The target is bacterial 6-carboxy-5,6,7,8-tetrahydropterin synthase.

Target sequence: MYEVIITQPFVAAHRLKLYDGEWEPLHGHNWKVEVRLAGKDLDRIEVLIDFLEVKKELQAFLKEIDYTYLNENLKLEGRNPSAEVVAHWLFQNMKGKIQHPVARVTKVTVWETDDCAASYAEA

Starting binder sequence: GQSAEEVAAELAAELTQEEIEEMVDVILSHRSKERIEKLKEKVREAFENGDLDQLKNIILILMGIAIDRYGLPANATKEEFLAHFEELKAKQ

Co-folded model of the target and the binder:
């Protein structure tokens, strides 16, 4: 199984509604998104999928959340804007957009900071 | 007290482009020149378009970074945020 990995940053503010119904402090992050695609075959030039095509599609979806306050961003439809929610949202959009005969989106990882990330994957 | 959203909305209506760009320079001083210039470009576009909601979003981002990195209280009033910013500026 071959795997292709693309990363892109975005900038956004967010805060989470906690278990007691109170809000955590506001956070502003430079987020990093990692998208993984996998497949078992290469094309005639021995490429799984073109990095630039994947990057272009990821950048288009990130443009919808980049430089926004995620809590008020209508694309997240009122969900608590955790890294998990952003990862799931990006996964579903990338999965729906990438139409490729071999390669499929397998995981999206969202880094809030250099050391904290959440992922969404489908088995 | 004021919510962060109320503080940011007031500042978006009150601050000049130059003042917000200065905040970008000071608060993002730990970031790459490219990231600083990209956010400044967003500030200029928001002023050109009269987009107060975008200015509010940018200020919320700056406040969040100030809370996380520079010790701004999460419940800071507008006046407390501006005072904190002047202290950061003086140390640079």
């Amino acid at each position: 199984m071959y795997e292709v990995i693309i990363t892109q940053p975005f900038v956004a503010a967010h805060r989470l509604k906690l278990y007691d119904g109170e809000w955590e402090p506001l956070h502003g992050h430079n987020w990093k998104v990692e998208v993984r695609l996998a497949g078992k075959d290469l094309d005639r030039i021995e490429v799984l999928i073109d990095f630039l095509e994947v990057k272009k599609e990821l950048q288009a979806f990130l443009k919808e959340i980049d430089y926004t306050y995620l809590n008020e961003n209508l694309k997240l439809e009122g969900r608590n804007p955790s890294a998990e929610v952003v990862a799931h949202w990006l996964f579903q959009n990338m999965k729906g957009k990438i139409q490729h005969p071999v390669a499929r989106v397998t995981k999206v990882t969202v880094w809030e900071t250099d050391d904290c990330a959440a992922s969404y994957a489908e088995a | 007290g004021q919510s962060a959203e109320e503080v940011a909305a007031e500042l978006a209506a009150e601050l000049t482009q130059e003042e917000i760009e200065e905040m970008v320079d000071v608060i993002l001083s730990h970031r790459s020149k490219e990231r600083i210039e990209k956010l400044k470009e967003k500030v200029r576009e928001a002023f050109e378009n009269g987009d107060l909601d975008q200015l509010k979003n940018i200020i919320l981002i700056l406040m969040g970074i100030a809370i996380d990195r520079y010790g701004l209280p999460a419940n800071a009033t507008k006046e407390e945020f501006l005072a904190h910013f002047e202290e950061l500026k003086a140390k640079q």

All structures and binding outcomes described here are computed predictions, and none has been measured in an experiment.

## Variant 1: K42E + I65V

In the starting binder, the first parent, K42 on helix 3 rests against target Y67, and I65 on helix 4 against target G28. The double substitution is computed to be unfavorable and is dropped. No reliable complex is predicted, and this variant alone cannot separate the charge reversal from the smaller side chain.

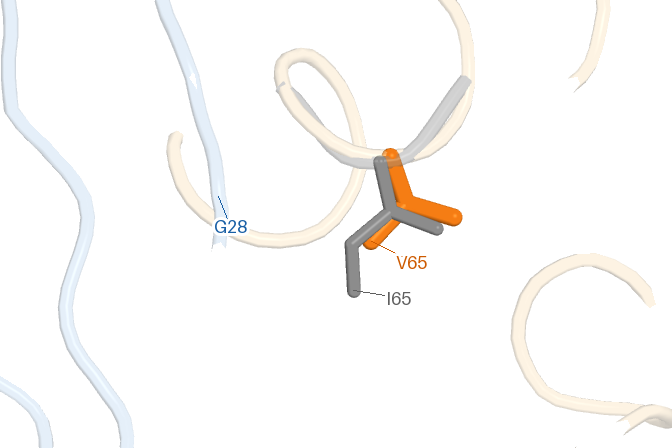
I65V near target G28, with the variant laid onto the parent's pose, the old side chain in gray, the new one in orange and the target in blue. Only one of the repeated predictions is pictured each time, with dashes for its possible hydrogen bonds; only those that persist from model to model count as bonds in the text.

## Variant 2: I65V

Alone, I65V removes a methyl group from the side chain lying against target G28. The variant performs about as well as the parent in silico, and I65 stays. Valine only grazes the target glycine, so close packing there seems to matter little.

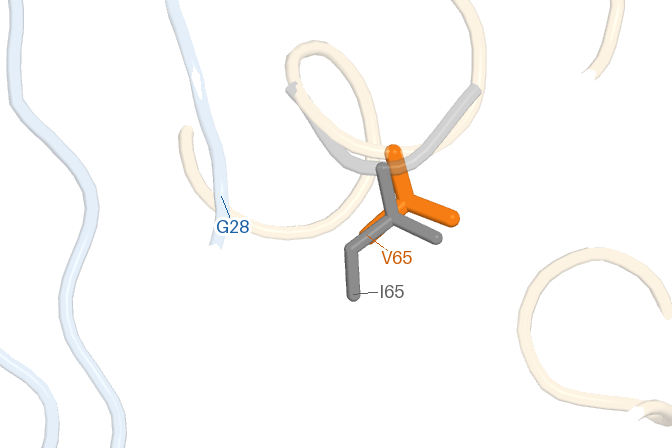
I65V beside target G28.

## Variant 3: K42Y

An aromatic ring replaces the lysine that leans on target Y67. This underperforms in silico, so K42 stays. With no dependable model of the complex, the cause is uncertain, though a rigid ring may fit less easily than a flexible lysine.

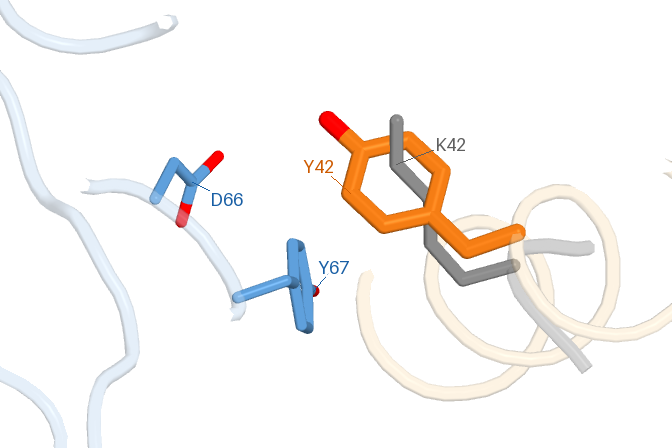
K42Y with target D66 and Y67.

## Variant 4: K42E

The same lysine beside target Y67 now becomes negatively charged. The substitution is computed to be unfavorable and is discarded. Again the binder cannot be placed reliably, so K42E could account for variant 1. Both glutamate and tyrosine remove a positive charge, which may be useful near target D66.

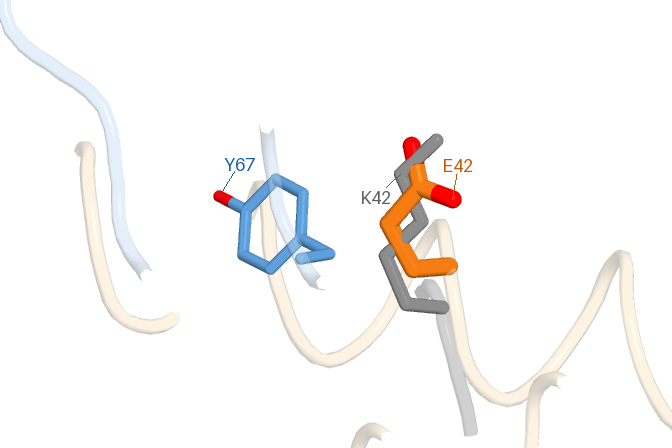
K42E beside target Y67.

## Variant 5: G64Y

Binder G64, on helix 4, makes only glancing contact with target L26, H27 and G28. Tyrosine here underperforms badly in silico, and glycine is retained. No convincing bound arrangement emerges. The helix probably approaches the target too closely to admit a ring: a residue with little contact need not have room to grow.

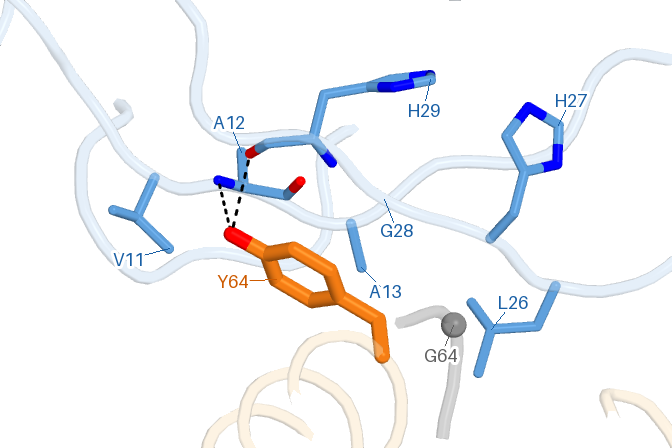
G64Y among target V11 to A13 and L26 to H29.

## Variant 6: N57Q + D68E

Binder N57 touches target T68, while binder D68 lies against target H27 and hydrogen-bonds to it. Lengthening each by a methylene is computed to be unfavorable, and the parent stands. The modelled complex is unreliable. Either polar group might overshoot its partner, but the effects cannot be separated.

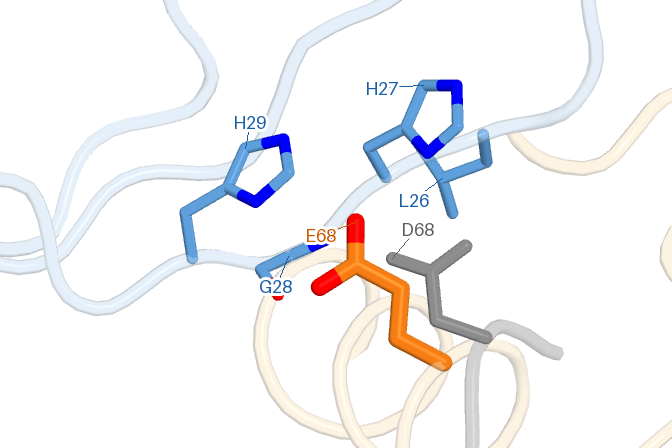
D68E with target L26, H27, G28 and H29.

## Variant 7: K56R + N57H

On helix 4, K56 forms a salt bridge with target E72, and N57 sits against target T68. The variant outperforms the parent in silico, and both substitutions carry forward.

R56 keeps the salt bridge. H57 contacts target T68 and Y69 and hydrogen-bonds to the Y69 backbone and to target E72, while binder D53 no longer sits near that like-charged glutamate. Histidine plausibly helps by combining a flat packing surface with polar nitrogens, although the gain belongs to the pair.

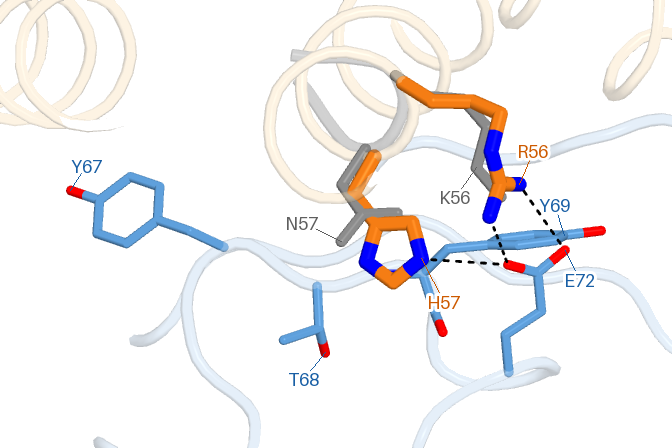
K56R + N57H with target Y67, T68, Y69 and E72.

## Variant 8: E5A + R56W

E5, on binder helix 1, forms a salt bridge with target R15 and both touches and hydrogen-bonds to target Y69. Binder R56 pairs with target E72. Replacing both is computed to be strongly unfavorable, so neither substitution is kept. There is no trustworthy structure to inspect, but alanine and tryptophan cannot form salt bridges, making lost charge pairing a reasonable explanation.

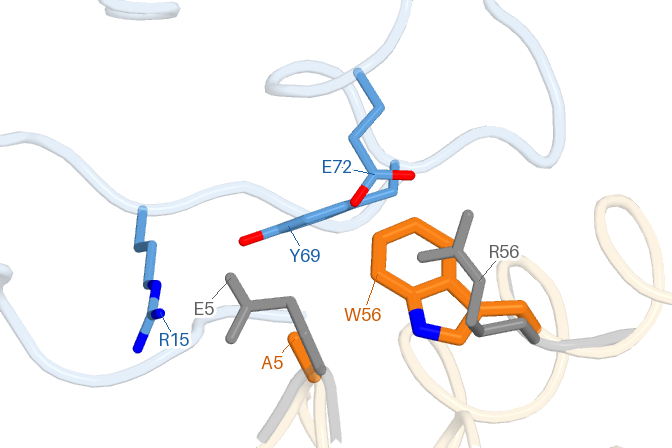
E5A + R56W laid onto the parent's pose, with target R15, Y69 and E72.

## Variant 9: L39G

This substitution removes a helix 3 side chain that packs against target Y67. It is computed to be favorable, and the variant becomes the parent.

G39 hardly reaches the tyrosine, but other contacts shift. Binder R35 gains a salt bridge with target D66 and a backbone hydrogen bond to target Y67. It gives up its hydrogen bond to target N30, which now bonds to binder H30. Glycine usually costs helix stability, yet here the freed space may let helix 3 settle better against the target.

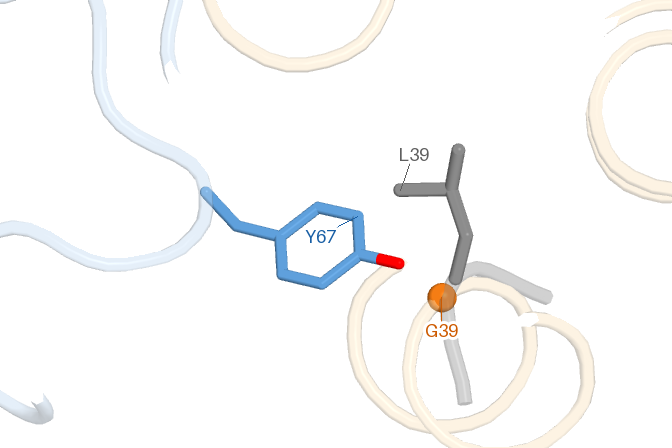
L39G beside target Y67.

## Variant 10: D68S

In this parent, D68 contacts target H27 and hydrogen-bonds to both H27 and the target G28 backbone. Serine underperforms in silico and is not adopted. It keeps the backbone bond but loses the histidine, probably because it is shorter and uncharged. A new contact between binder L28 and target Y67 apparently does not compensate.

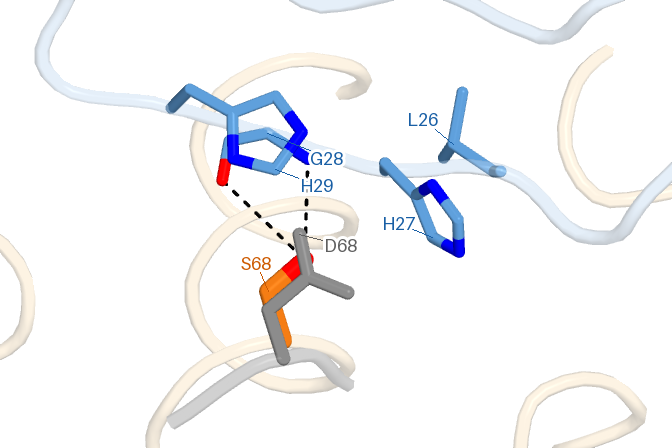
D68S with target L26, H27, G28 and H29.

## Variant 11: R56V + L60Y

Binder R56 pairs with target E72, and binder L60 nestles against target L26 and Y69. In silico, the variant underperforms by a wide margin and is set aside. Its placement on the target is uncertain. Valine cannot keep the salt bridge, and tyrosine may crowd the space that leucine fills; either could be responsible.

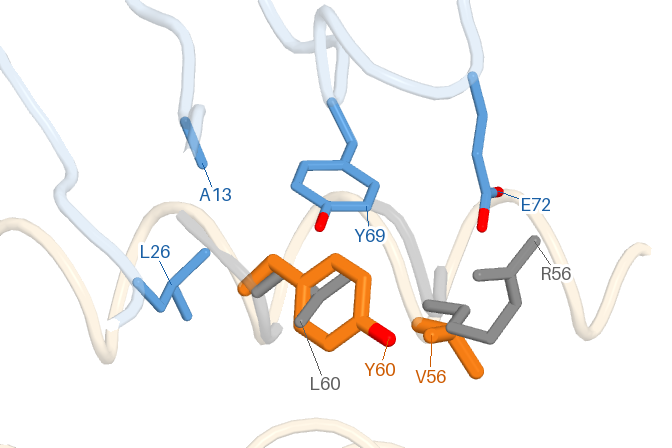
R56V + L60Y with target A13, L26, Y69 and E72.

## Variant 12: G39L + L60F

Leucine returns where G39 skims target Y67, and phenylalanine replaces the leucine against target L26 and Y69. The combination is computed to be highly unfavorable, leaving the parent unchanged. No credible complex results. Reversing L39G presumably costs something, but earlier designs with L39 did dock, which suggests that a ring at binder position 60 also fits poorly.

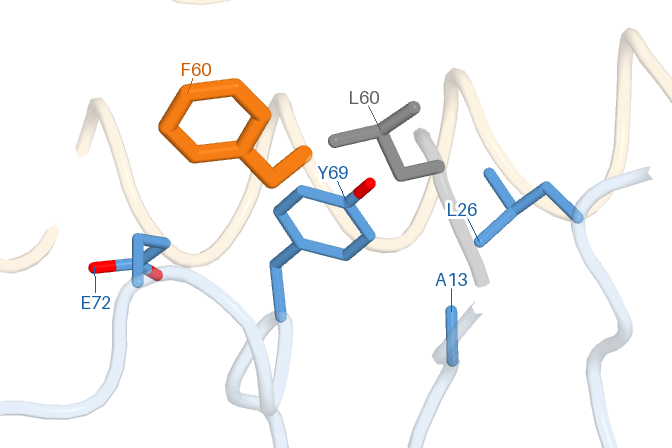
L60F with target A13, L26, Y69 and E72.

## Variant 13: D68K

A long, positive side chain replaces the aspartate bonded to target H27 and the G28 backbone. The variant greatly underperforms in silico, so D68 remains. Lysine abandons both partners to touch and hydrogen-bond to target H29, and binder L28 again meets target Y67. Serine retains the backbone bond and suffers less, suggesting that the particular partners matter.

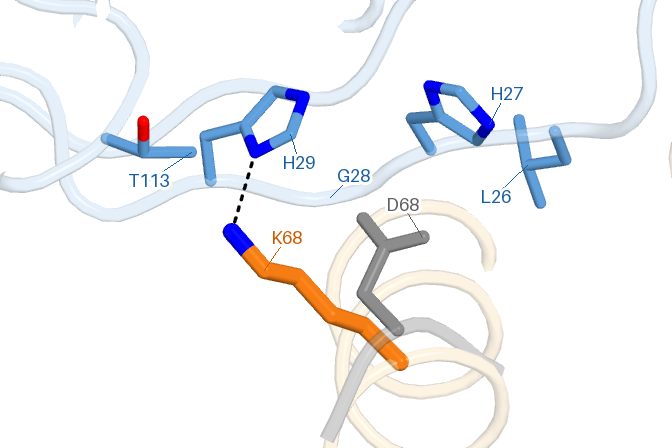
D68K with target L26 to H29 and T113.

## Variant 14: R56K + D68S

Lysine replaces the arginine paired with target E72, and serine replaces the aspartate bonded to target H27 and G28. Together they are computed to be very unfavorable, and both are rejected.

K56 keeps the salt bridge, S68 keeps only the bond to the target G28 backbone, and binder L28 reaches target Y67. The setback exceeds that of D68S alone, implying that arginine suits position 56 better than lysine, though the contacts do not show why.

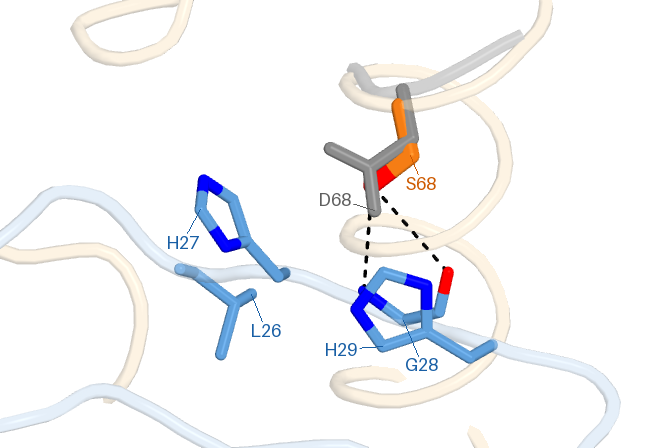
D68S with target L26 through H29.

## Variant 15: I61V

I61, on binder helix 4, lies against target V11, A12, A13, Y67 and T68. Trimming it to valine outperforms the parent by a large margin in silico, and this variant becomes the new parent.

V61 loses target A13 but keeps its other partners. Binder L28 now contacts target Y67, and binder K42 reaches target D66. There are apparent costs: the hydrogen bonds from binder Q54 to the target Y67 backbone and from binder H57 to target E72 disappear, and binder D53 is again near E72. A smaller side chain may let the helices seat more snugly, although the contacts alone do not explain so large a gain.

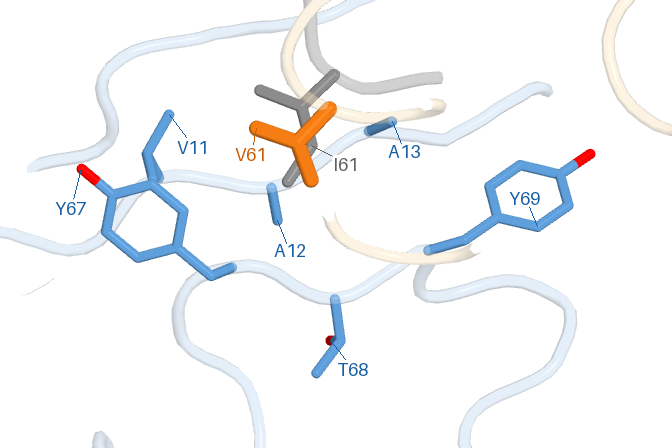
I61V among target V11 to A13 and Y67 to Y69.

## Variant 16: G39I

Binder G39 only brushes target Y67. Isoleucine in its place is computed to be strongly unfavorable, and glycine stays. I39 does pack against the tyrosine, but binder L28 loses its contact with that residue, binder R35 loses its backbone hydrogen bond to it, and binder K42 leaves target D66. As with leucine, bulk here seems to win a local contact at the expense of the surrounding fit.

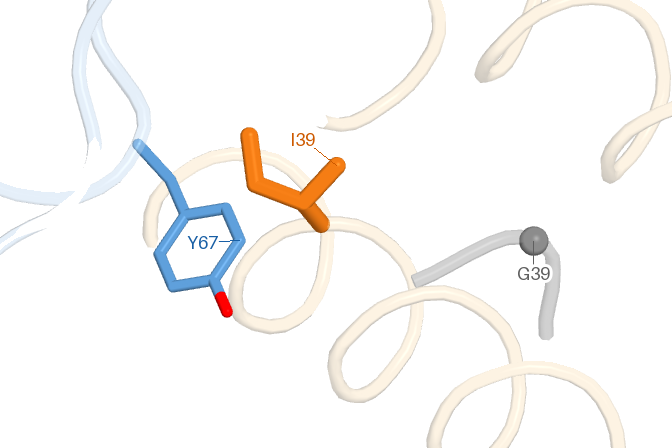
G39I beside target Y67, with the parent laid onto the variant's pose.

## Variant 17: I67V

On binder helix 4, I67 rests against target L26. Valine is computed to be roughly neutral, so the parent is retained. The shorter side chain scarcely reaches the target leucine, suggesting that tight packing here contributes little.

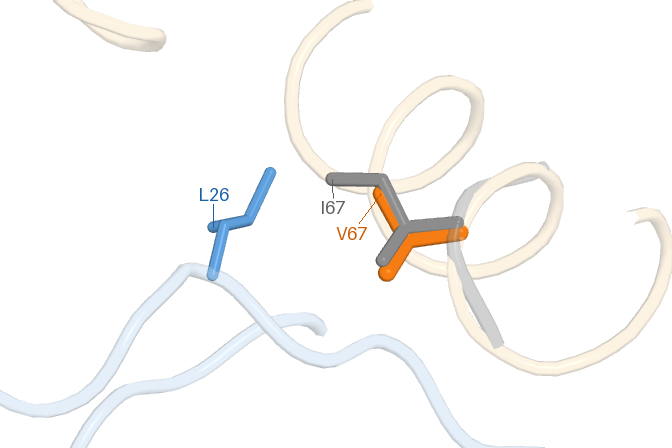
I67V beside target L26.

## The best design and what the predictions favor

Variant 15 is the best overall. It carries L39G + K56R + N57H + I61V, far outperforms the starting binder in silico, and has a confidently predicted interface.

Final sequence: GQSAEEVAAELAAELTQEEIEEMVDVILSHRSKERIEKGKEKVREAFENGDLDQLRHIILVLMGIAIDRYGLPANATKEEFLAHFEELKAKQ

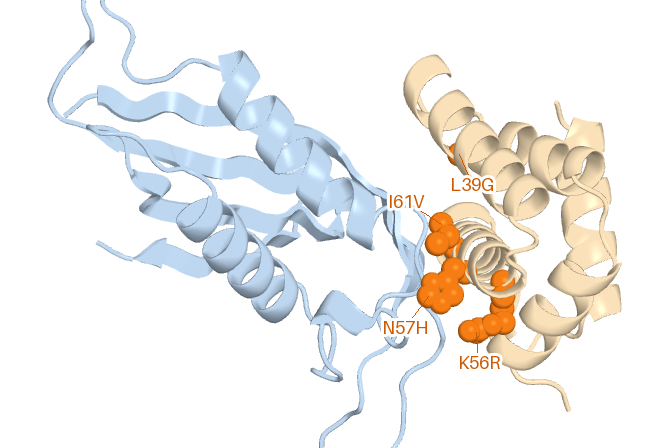
The whole final complex, with the target in pale blue, the binder in pale orange and side chains that differ from the start as orange spheres.

The predictions favor an interface carried by binder helix 4, with closely matched side-chain sizes: valine at 61 against target V11, A12, Y67 and T68, leucine at 60 against target L26 and Y69, and glycine at 64, whose backbone hydrogen-bonds to that of target G28. Its preferred polar residues are arginine at 56 for target E72, histidine at 57 for target T68 and Y69, and aspartate at 68 for target H27 and G28. Binder positions 65 and 67 each tolerate valine.

Elsewhere on the binder, the models favor glycine at 39, which appears to let L28 and R35 engage target Y67, along with lysine at 42 near target D66 and glutamate at 5 opposite target R15. The evidence for binder positions 5, 57 and 60 comes only from paired substitutions. The predictions argue against bulk at 39 or 64, against replacing K42 or D68, and, less firmly, against aromatic rings at 60 or giving up the salt bridges to target R15 and E72.